Target, a DUF3256 family protein from unclassified Prevotella: MKKLICFVALAFMMTININAQRKMAALFKEMPDSILSVLTKNNRLDMIDFMDAKMKAQVTNLLEGKSEMTMLSDDSLKIKMSDVMSIKMMVVDAKEEYDSCKQVVCMISTYTIPSTGDYESIVNYYSVKWHPLENPNLVVPLAPVPTSFKHDEKVMSTKPVY

Starting nanobody, numbered sequentially rather than by an antibody scheme: QVQLVESGGGLVQPGGSLRLSCAASGFTLSSYINYWVRQAPGKGPEWLSHMLPDGSTGKYTDSVKGRFTISRDNAKNTLYLQMNSLKPDDTAVYYCVADPVYFPFFDYWGQGTQVTVSS

Predicted complex (target, then binder):
Amino acid sequence: MKKLICFVALAFMMTININAQRKMAALFKEMPDSILSVLTKNNRLDMIDFMDAKMKAQVTNLLEGKSEMTMLSDDSLKIKMSDVMSIKMMVVDAKEEYDSCKQVVCMISTYTIPSTGDYESIVNYYSVKWHPLENPNLVVPLAPVPTSFKHDEKVMSTKPVY
Amino acid sequence: QVQLVESGGGLVQPGGSLRLSCAASGFTLSSYINYWVRQAPGKGPEWLSHMLPDGSTGKYTDSVKGRFTISRDNAKNTLYLQMNSLKPDDTAVYYCVADPVYFPFFDYWGQGTQVTVSS
Repeated sequence: MKKLICFVALAFMMTININAQRKMAALFKEMPDSILSVLTKNNRLDMIDFMDAKMKAQVTNLLEGKSEMTMLSDDSLKIKMSDVMSIKMMVVDAKEEYDSCKQVVCMISTYTIPSTGDYESIVNYYSVKWHPLENPNLVVPLAPVPTSFKHDEKVMSTKPVY
Repeated sequence: QVQLVESGGGLVQPGGSLRLSCAASGFTLSSYINYWVRQAPGKGPEWLSHMLPDGSTGKYTDSVKGRFTISRDNAKNTLYLQMNSLKPDDTAVYYCVADPVYFPFFDYWGQGTQVTVSS
């Protein structure tokens, strides 16, 4: 019964998901290397495979440093690219179509300024086919990016380790 | 002092329900992206869904979609997870997480609350 229910549920989800499926994992696998050129396609595939296996998703990048995917959900991901740079991505809803889809990818790149320890963030938007978008019409706009901002020394408990 | 404190975990039979709470103090929860995350023994974290500052929710992971619902009471500065039709595979420590969006590496995590679904 569980095996039969599982097969029926899987087939049903595949049919329903054709119209609603903009999963972050699939988008990230299809992302052109040029958008995050420090990661190879194999790096990205390995990160996804490790996250799917509920394992630490750390890879050696093209600069011989360690990069780790620390979060992956159906619509979001986070990557610690290095000790000084992080990436956050989210699939967000748009009011109009971009490449025949009312969803876009929001990518937030944040890095530490070495001389001060302050942070600086850049936000880029892409269609689901990874074409760059300028100021897409979002259902829920992101809050404005601060110019630069201070490290908050009230940092709380860290996430658990295995 | 900044804290996230989860509560409402416990032992429940398969098919049962639980409501988890996450009370935030020292900061405004709705100024952050809020997540529910679970971690089963010996496994990595599984990110279940999120709530944006405006109260809209992200997609739920497939394993909980239709069974779990995230909500927030801004007046109580508290995030909730309603868990219905619980399964043994839902056994894990459940954490709430507050993400300041533009700060790298510094998600605020609670201590977690244990949920055990015993068949």

All structures and binding effects here are computed predictions, not measurements.

## Design 1

Problem: For binding to the target, is Y102F+F106G an upgrade or a downgrade?

Solution: Neither; it is a predicted sideways move, so the starting nanobody remains the incumbent, the best design so far. In CDR3, Phe102 keeps tyrosine's contacts with target Ile108, Val145 and Pro146 but lacks the hydroxyl that bonds to the target's Ala143 backbone. Gly106 gives up contact with target His151 and Val155. Both the hydroxyl at 102 and the ring at 106 look dispensable.

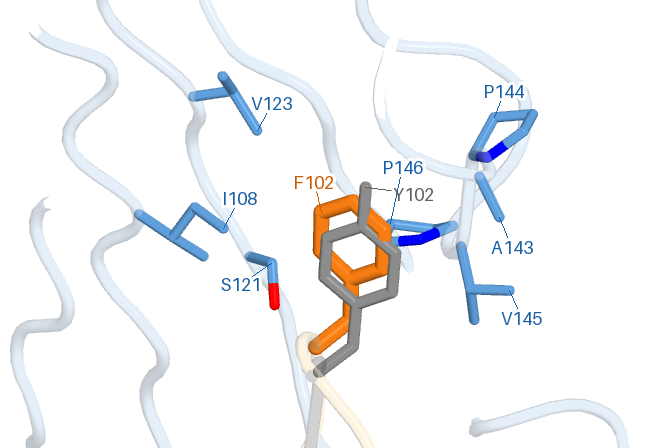
Y102F near target Ile108, Ala143 and Val145, with the old side chain gray, the new one orange and target residues blue. The close-ups each come from a single predicted structure, whose polar contacts are dashed; a bond that most other predictions lack is treated as absent in the text.

## Design 2

Problem: How does V101I+P104A change affinity for the target?

Solution: It is predicted to raise it, and this design becomes the incumbent. In CDR3, Ile101 keeps valine's backbone hydrogen bond to target Lys88. Where binder Pro104 rests on target Thr110 and Tyr119, Ala104 lies against target Ser86, Ile87 and Lys88 and forms a backbone hydrogen bond to Thr110. Alanine has the backbone NH that proline lacks, a plausible source of the gain, though neither swap is tested alone.

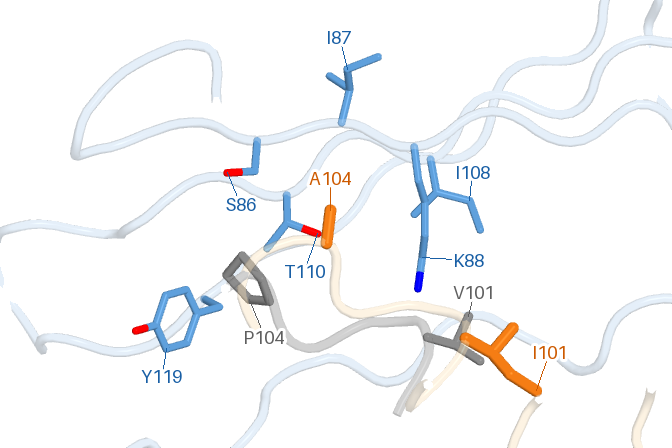
V101I+P104A near target Ser86, Lys88 and Thr110.

## Design 3

Problem: Consider D99R. Does it raise, lower, or preserve binding?

Solution: It lowers predicted binding sharply. Asp99 in CDR3 forms salt bridges with target Lys78 and Lys88, while the arginine design cannot be placed reliably on the target. Putting a positive charge beside two lysines probably turns attraction into repulsion.

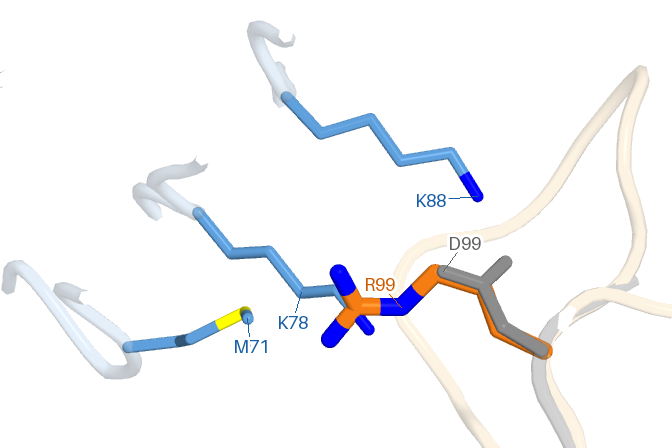
D99R overlaid on the incumbent's pose, near target Lys78 and Lys88.

## Design 4

Problem: Y35S+Y108R: good idea or bad idea for binding?

Solution: Bad idea; computed binding drops steeply, and no dependable complex emerges. In the incumbent, Tyr35 of CDR1 touches target Met71, and Tyr108 of CDR3 touches target Val155. Small serine and charged arginine seem poor partners for these nonpolar residues, but either swap could be responsible.

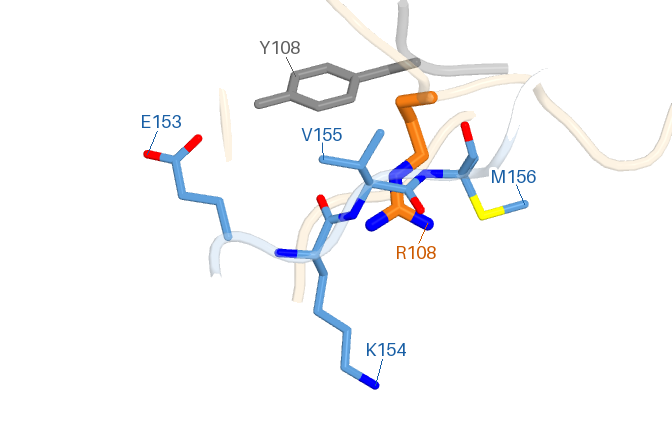
Y108R overlaid on the incumbent's pose, near target Val155 and Met156.

## Design 5

Problem: I need a binder at least as good as the incumbent. Does D107E clear that bar?

Solution: Yes, it is predicted to roughly match the incumbent, which stays. Asp107 in CDR3 pairs with target Lys78. The longer glutamate keeps that salt bridge and reaches target Lys159 too, with no evident benefit.

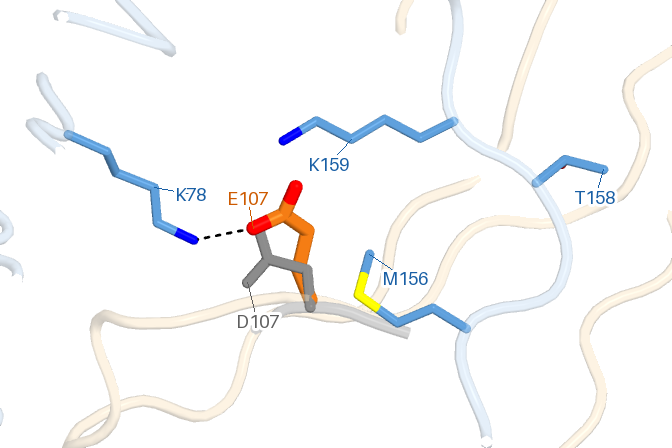
D107E near target Lys78 and Lys159.

## Design 6

Problem: Is D99W+A104Y an upgrade or a downgrade?

Solution: A large predicted downgrade, with no credible binding pose. Binder Trp99 cannot replace aspartate's salt bridges to target Lys78 and Lys88, and Tyr104 brings a bulky ring where alanine fits against the target's Ser86 to Lys88 strand. Lost charge, crowding or both may be at work.

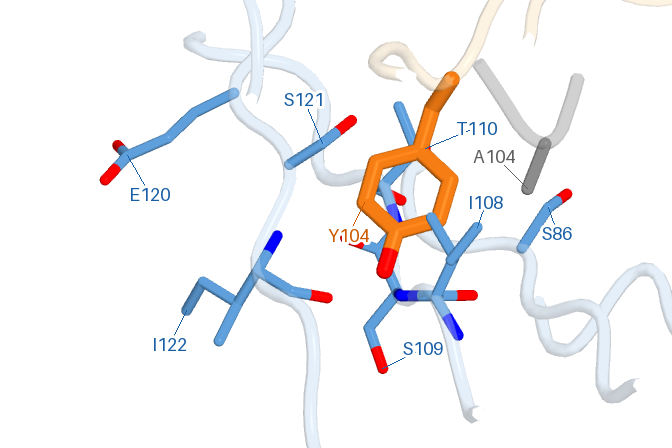
A104Y overlaid on the incumbent's pose, near target Ser86, Thr110 and Ser121.

## Design 7

Problem: How does D107T change affinity?

Solution: It lowers the expected affinity. Binder Thr107 only grazes target Lys78 and Val155, and binder Ile33 loses contact with target Met90. Since glutamate is tolerated here and neutral threonine is not, the salt bridge to Lys78 appears to be what counts.

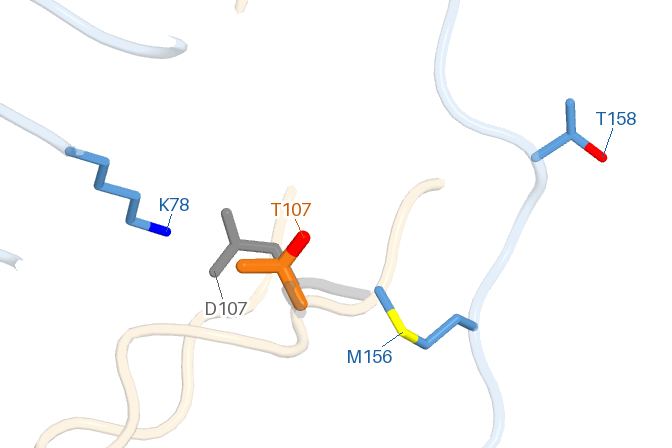
D107T near target Lys78, Met156 and Thr158.

## Design 8

Problem: Consider F103N. Does it raise, lower, or preserve binding?

Solution: It raises predicted binding, giving a new incumbent. Asn103 in CDR3 still touches target Tyr119 and Phe149, but loses phenylalanine's contact with target Thr110 and its backbone hydrogen bond to target Lys88. Meanwhile, binder Tyr102 gains a backbone hydrogen bond to Thr110, and binder His50 meets target Met90. The smaller, polar side chain may let the loop settle better.

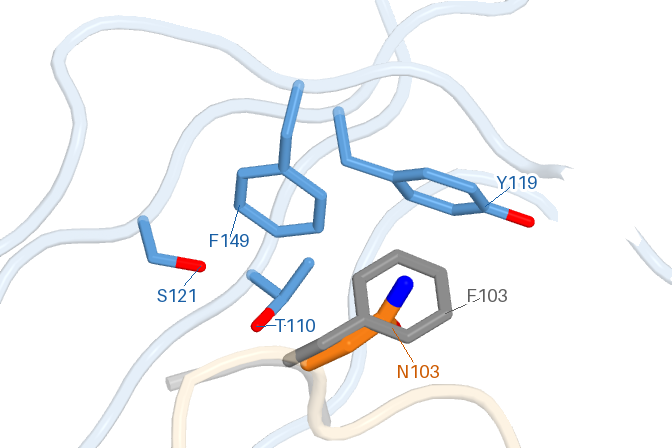
F103N near target Thr110, Tyr119, Ser121 and Phe149.

## Design 9

Problem: D99Y+F106L: good idea or bad idea?

Solution: Bad idea; modelled binding drops. The nanobody docks differently, with its Tyr99 against target Pro114 and the salt bridges to target Lys78 and Lys88 gone. Binder Leu106 finds no lasting partner, whereas phenylalanine touches target Tyr119, His151 and Met156. Design 1 tolerates glycine at 106, so the lost aspartate is the likelier cause.

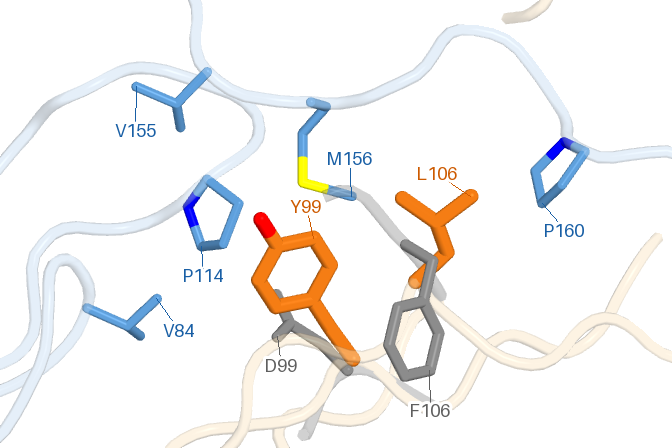
D99Y+F106L with the incumbent overlaid on the new pose, near target Pro114, Val155 and Met156.

## Design 10

Problem: I need to at least match the incumbent. Does D99G+F105K manage that?

Solution: No, it is predicted to fall far short, and its position on the target is uncertain. Binder Gly99 has no side chain to offer target Lys78 and Lys88. Lys105 puts a charge where the binder's Phe105 covers a broad patch including target Val84, Met85, Thr110 and Tyr119. Either loss could destabilize CDR3's fit.

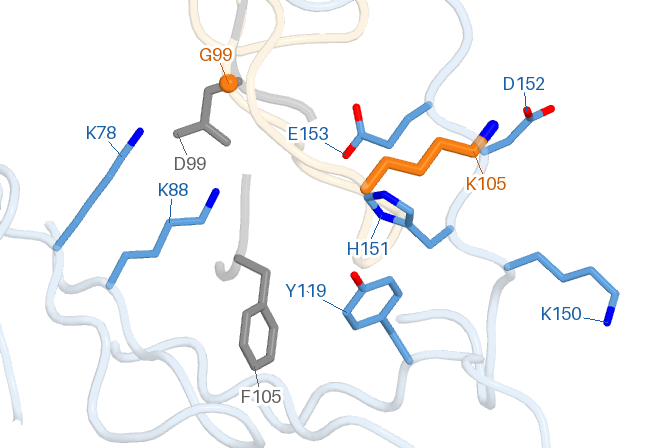
D99G+F105K overlaid on the incumbent's pose, near target Lys78, Lys88 and Tyr119.

## Design 11

Problem: For binding, is D99L+Y108H an upgrade or a downgrade?

Solution: A large computed downgrade. The pose changes, with binder Leu99 beside target Pro114 and binder His108 lacking tyrosine's contact with target Met156. Leucine resembles aspartate in shape but cannot pair with the target's lysines. This again suggests that 99 needs its charge, although Y108H may contribute.

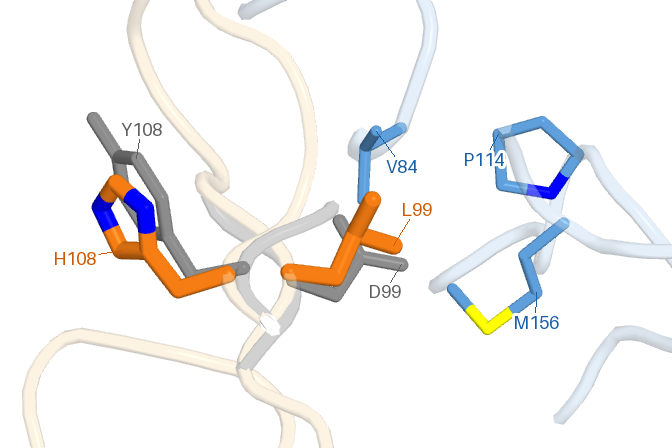
D99L+Y108H with the incumbent overlaid on the new pose, near target Pro114 and Met156.

## Design 12

Problem: How does F106Y change affinity?

Solution: It leaves predicted affinity about unchanged, so the incumbent stays. Binder Tyr106 keeps phenylalanine's contact with target His151 but not those with target Tyr119 and Met156. As in Design 1, packing at this position seems to add little.

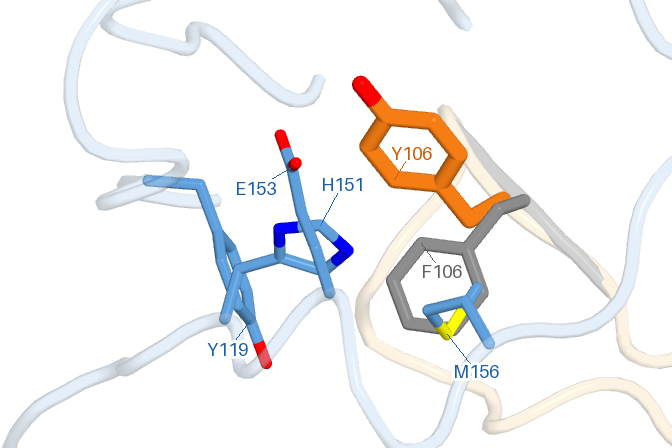
F106Y near target Tyr119, His151 and Met156.

## Design 13

Problem: Consider D54M+D107S. Does it raise, lower, or preserve binding?

Solution: It greatly lowers predicted binding, leaving no trustworthy pose. In the incumbent, Asp54 of CDR2 touches target Val140, and Asp107 pairs with target Lys78. Serine cannot form that salt bridge, which probably hurts as threonine does. Methionine's share of the damage is unknown.

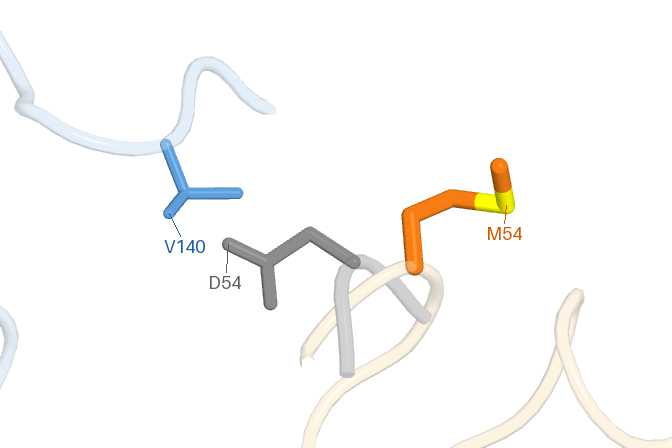
D54M overlaid on the incumbent's pose, near target Val140.

## Design 14

Problem: D54E+F106D: good idea or bad idea for binding?

Solution: Good idea; predicted affinity rises, and this design takes over as incumbent. Binder Glu54 touches target Val140 just as aspartate does, while binder Asp106 sheds the ring's contacts with target Tyr119, His151 and Met156 and makes no stable new ones. The contacts do not explain the gain. Extra negative charge may suit a site with several lysines, but neither swap can be credited alone.

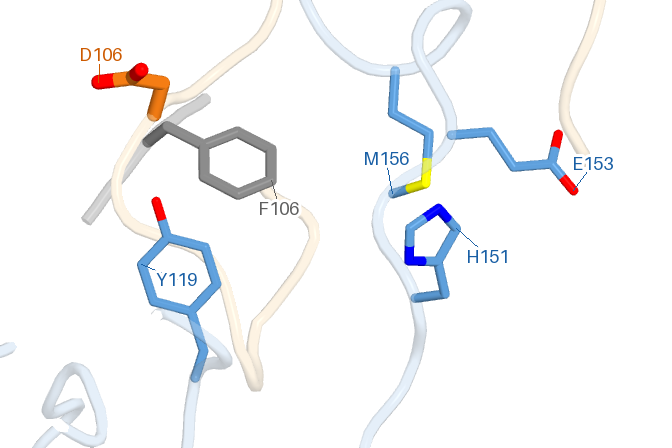
F106D near target Tyr119, His151 and Met156.

## Design 15

Problem: I need a binder no weaker than the incumbent. Does F105L qualify?

Solution: No, its predicted binding falls short. Leu105 in CDR3 keeps contact with target Ser86, Thr110 and Tyr119 but no longer reaches target Val84, Met85 or Thr112. New contacts nearby, including a backbone hydrogen bond from binder Pro100 to target Lys88, do not compensate. The patch seems to favor a broad, flat ring over a smaller hydrophobic group.

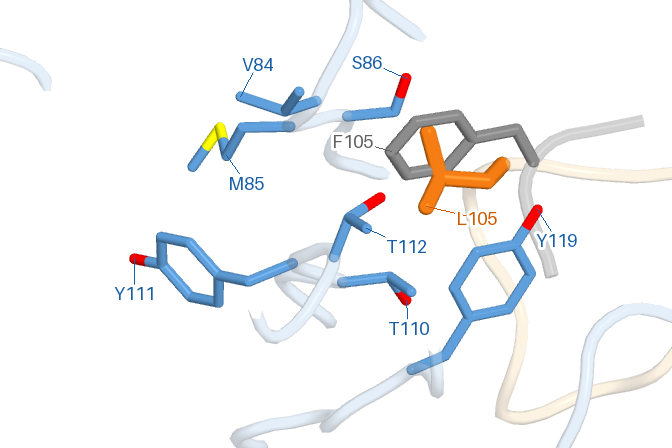
F105L near target Val84, Met85, Thr112 and Tyr119.

## Design 16

Problem: Is Y35V+F105E an upgrade or a downgrade?

Solution: A large predicted downgrade. Binder Val35 loses tyrosine's contacts with target Met71 and Lys78. Binder Glu105 leaves most of phenylalanine's patch, keeping target Tyr119 and hydrogen bonding to target His151. Valine is probably too short and glutamate costly to bury, though their effects cannot be separated.

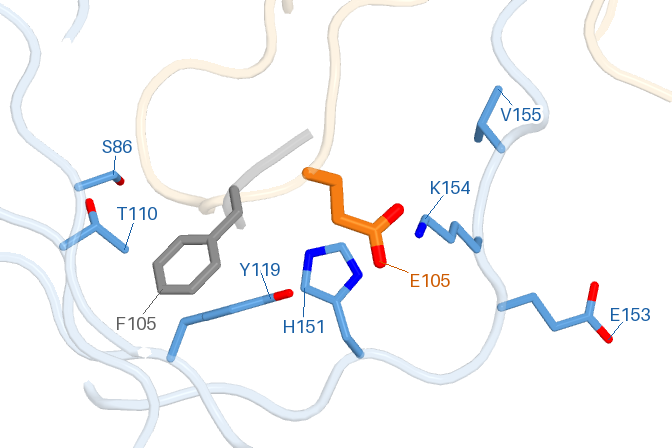
F105E near target Thr110, Tyr119 and His151.

## Design 17

Problem: How does I101L change affinity?

Solution: Computed affinity holds roughly steady, and the incumbent stays. Binder Leu101 retains the backbone hydrogen bond to target Lys88 and adds nonpolar contacts with target Met90, Ile108 and Leu142. More contact need not mean a better design; the backbone bond, shared by valine, isoleucine and leucine, may matter more here.

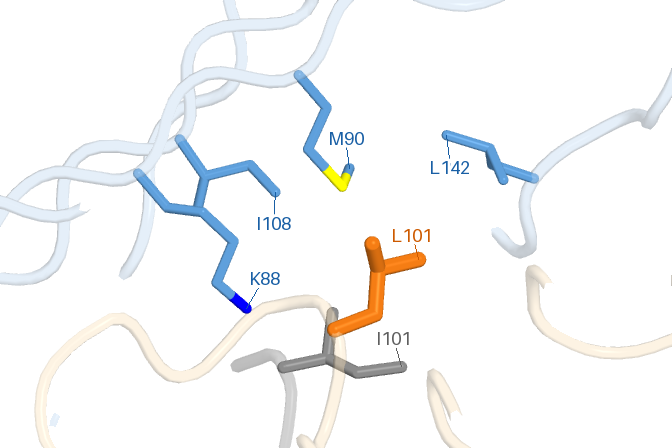
I101L near target Lys88, Met90, Ile108 and Leu142.

## Design 18

Problem: Consider I33W+F105Y. Does it raise, lower, or preserve binding?

Solution: It lowers predicted binding sharply. In CDR1, Trp33 keeps isoleucine's contact with target Met90 and adds target Ile108. Binder Tyr105 shifts toward target Lys80 and Asp83, hydrogen bonding to the target backbone at Ser82 and Met85 while leaving Val84, Thr110, Thr112 and Tyr119. The hydroxyl may draw the ring off its patch, but tryptophan's bulk could also be to blame.

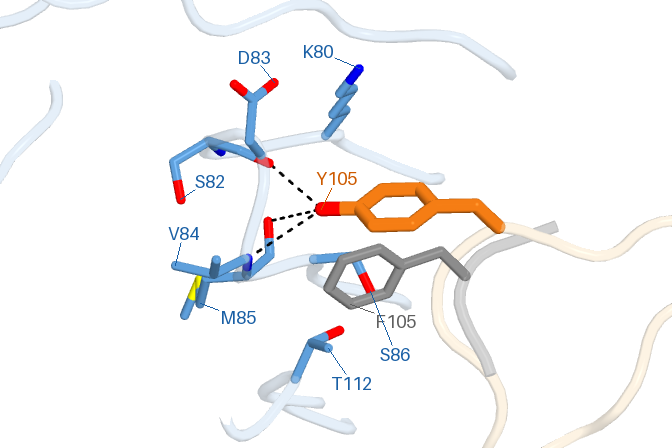
F105Y near target Lys80, Ser82, Asp83 and Met85.

## What this target wants

The best overall is Design 14, which carries D54E+V101I+F103N+P104A+F106D and is predicted to bind far better than the starting nanobody.

Final sequence: QVQLVESGGGLVQPGGSLRLSCAASGFTLSSYINYWVRQAPGKGPEWLSHMLPEGSTGKYTDSVKGRFTISRDNAKNTLYLQMNSLKPDDTAVYYCVADPIYNAFDDYWGQGTQVTVSS

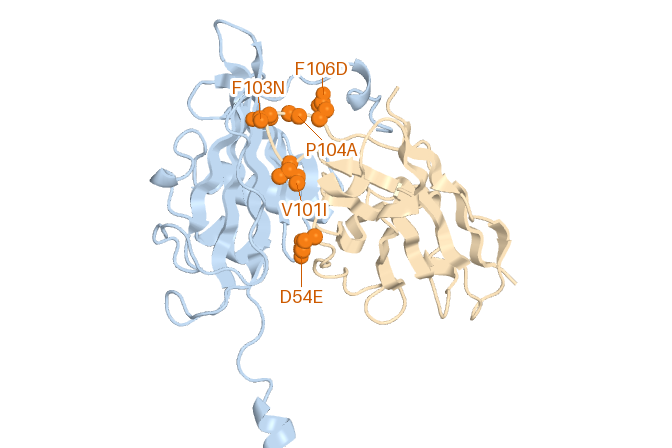
The final complex, with the target pale blue, the binder pale orange and side chains that differ from the start as orange spheres.

The predictions favor acidic CDR3 residues facing the target's lysines. Binder Asp99 pairs with target Lys78 and Lys88, and every design that replaces it does worse, though only D99R isolates the position. Binder position 107 accepts aspartate or glutamate to pair with Lys78.

They also favor phenylalanine at binder position 105, spread over target Val84 to Ser86, Thr110, Thr112 and Tyr119. Tyrosine or phenylalanine serves at binder position 102, against target Ile108, Val123, Val145 and Pro146. Between these rings, smaller residues fare well: Ala104, and Asn103, which hydrogen bonds to target Ser121 in the final complex. Isoleucine and leucine do about equally well at binder position 101.

Outside CDR3, binder Tyr35 against target Met71 looks worth keeping, although it is only changed alongside other swaps. Binder position 106 needs no ring, and aspartate there is favored together with Glu54.

The predictions argue against removing the negative charge at binder positions 99 or 107, shrinking Phe105 and, less certainly, making 105 polar, adding bulk at 104 or replacing Tyr108.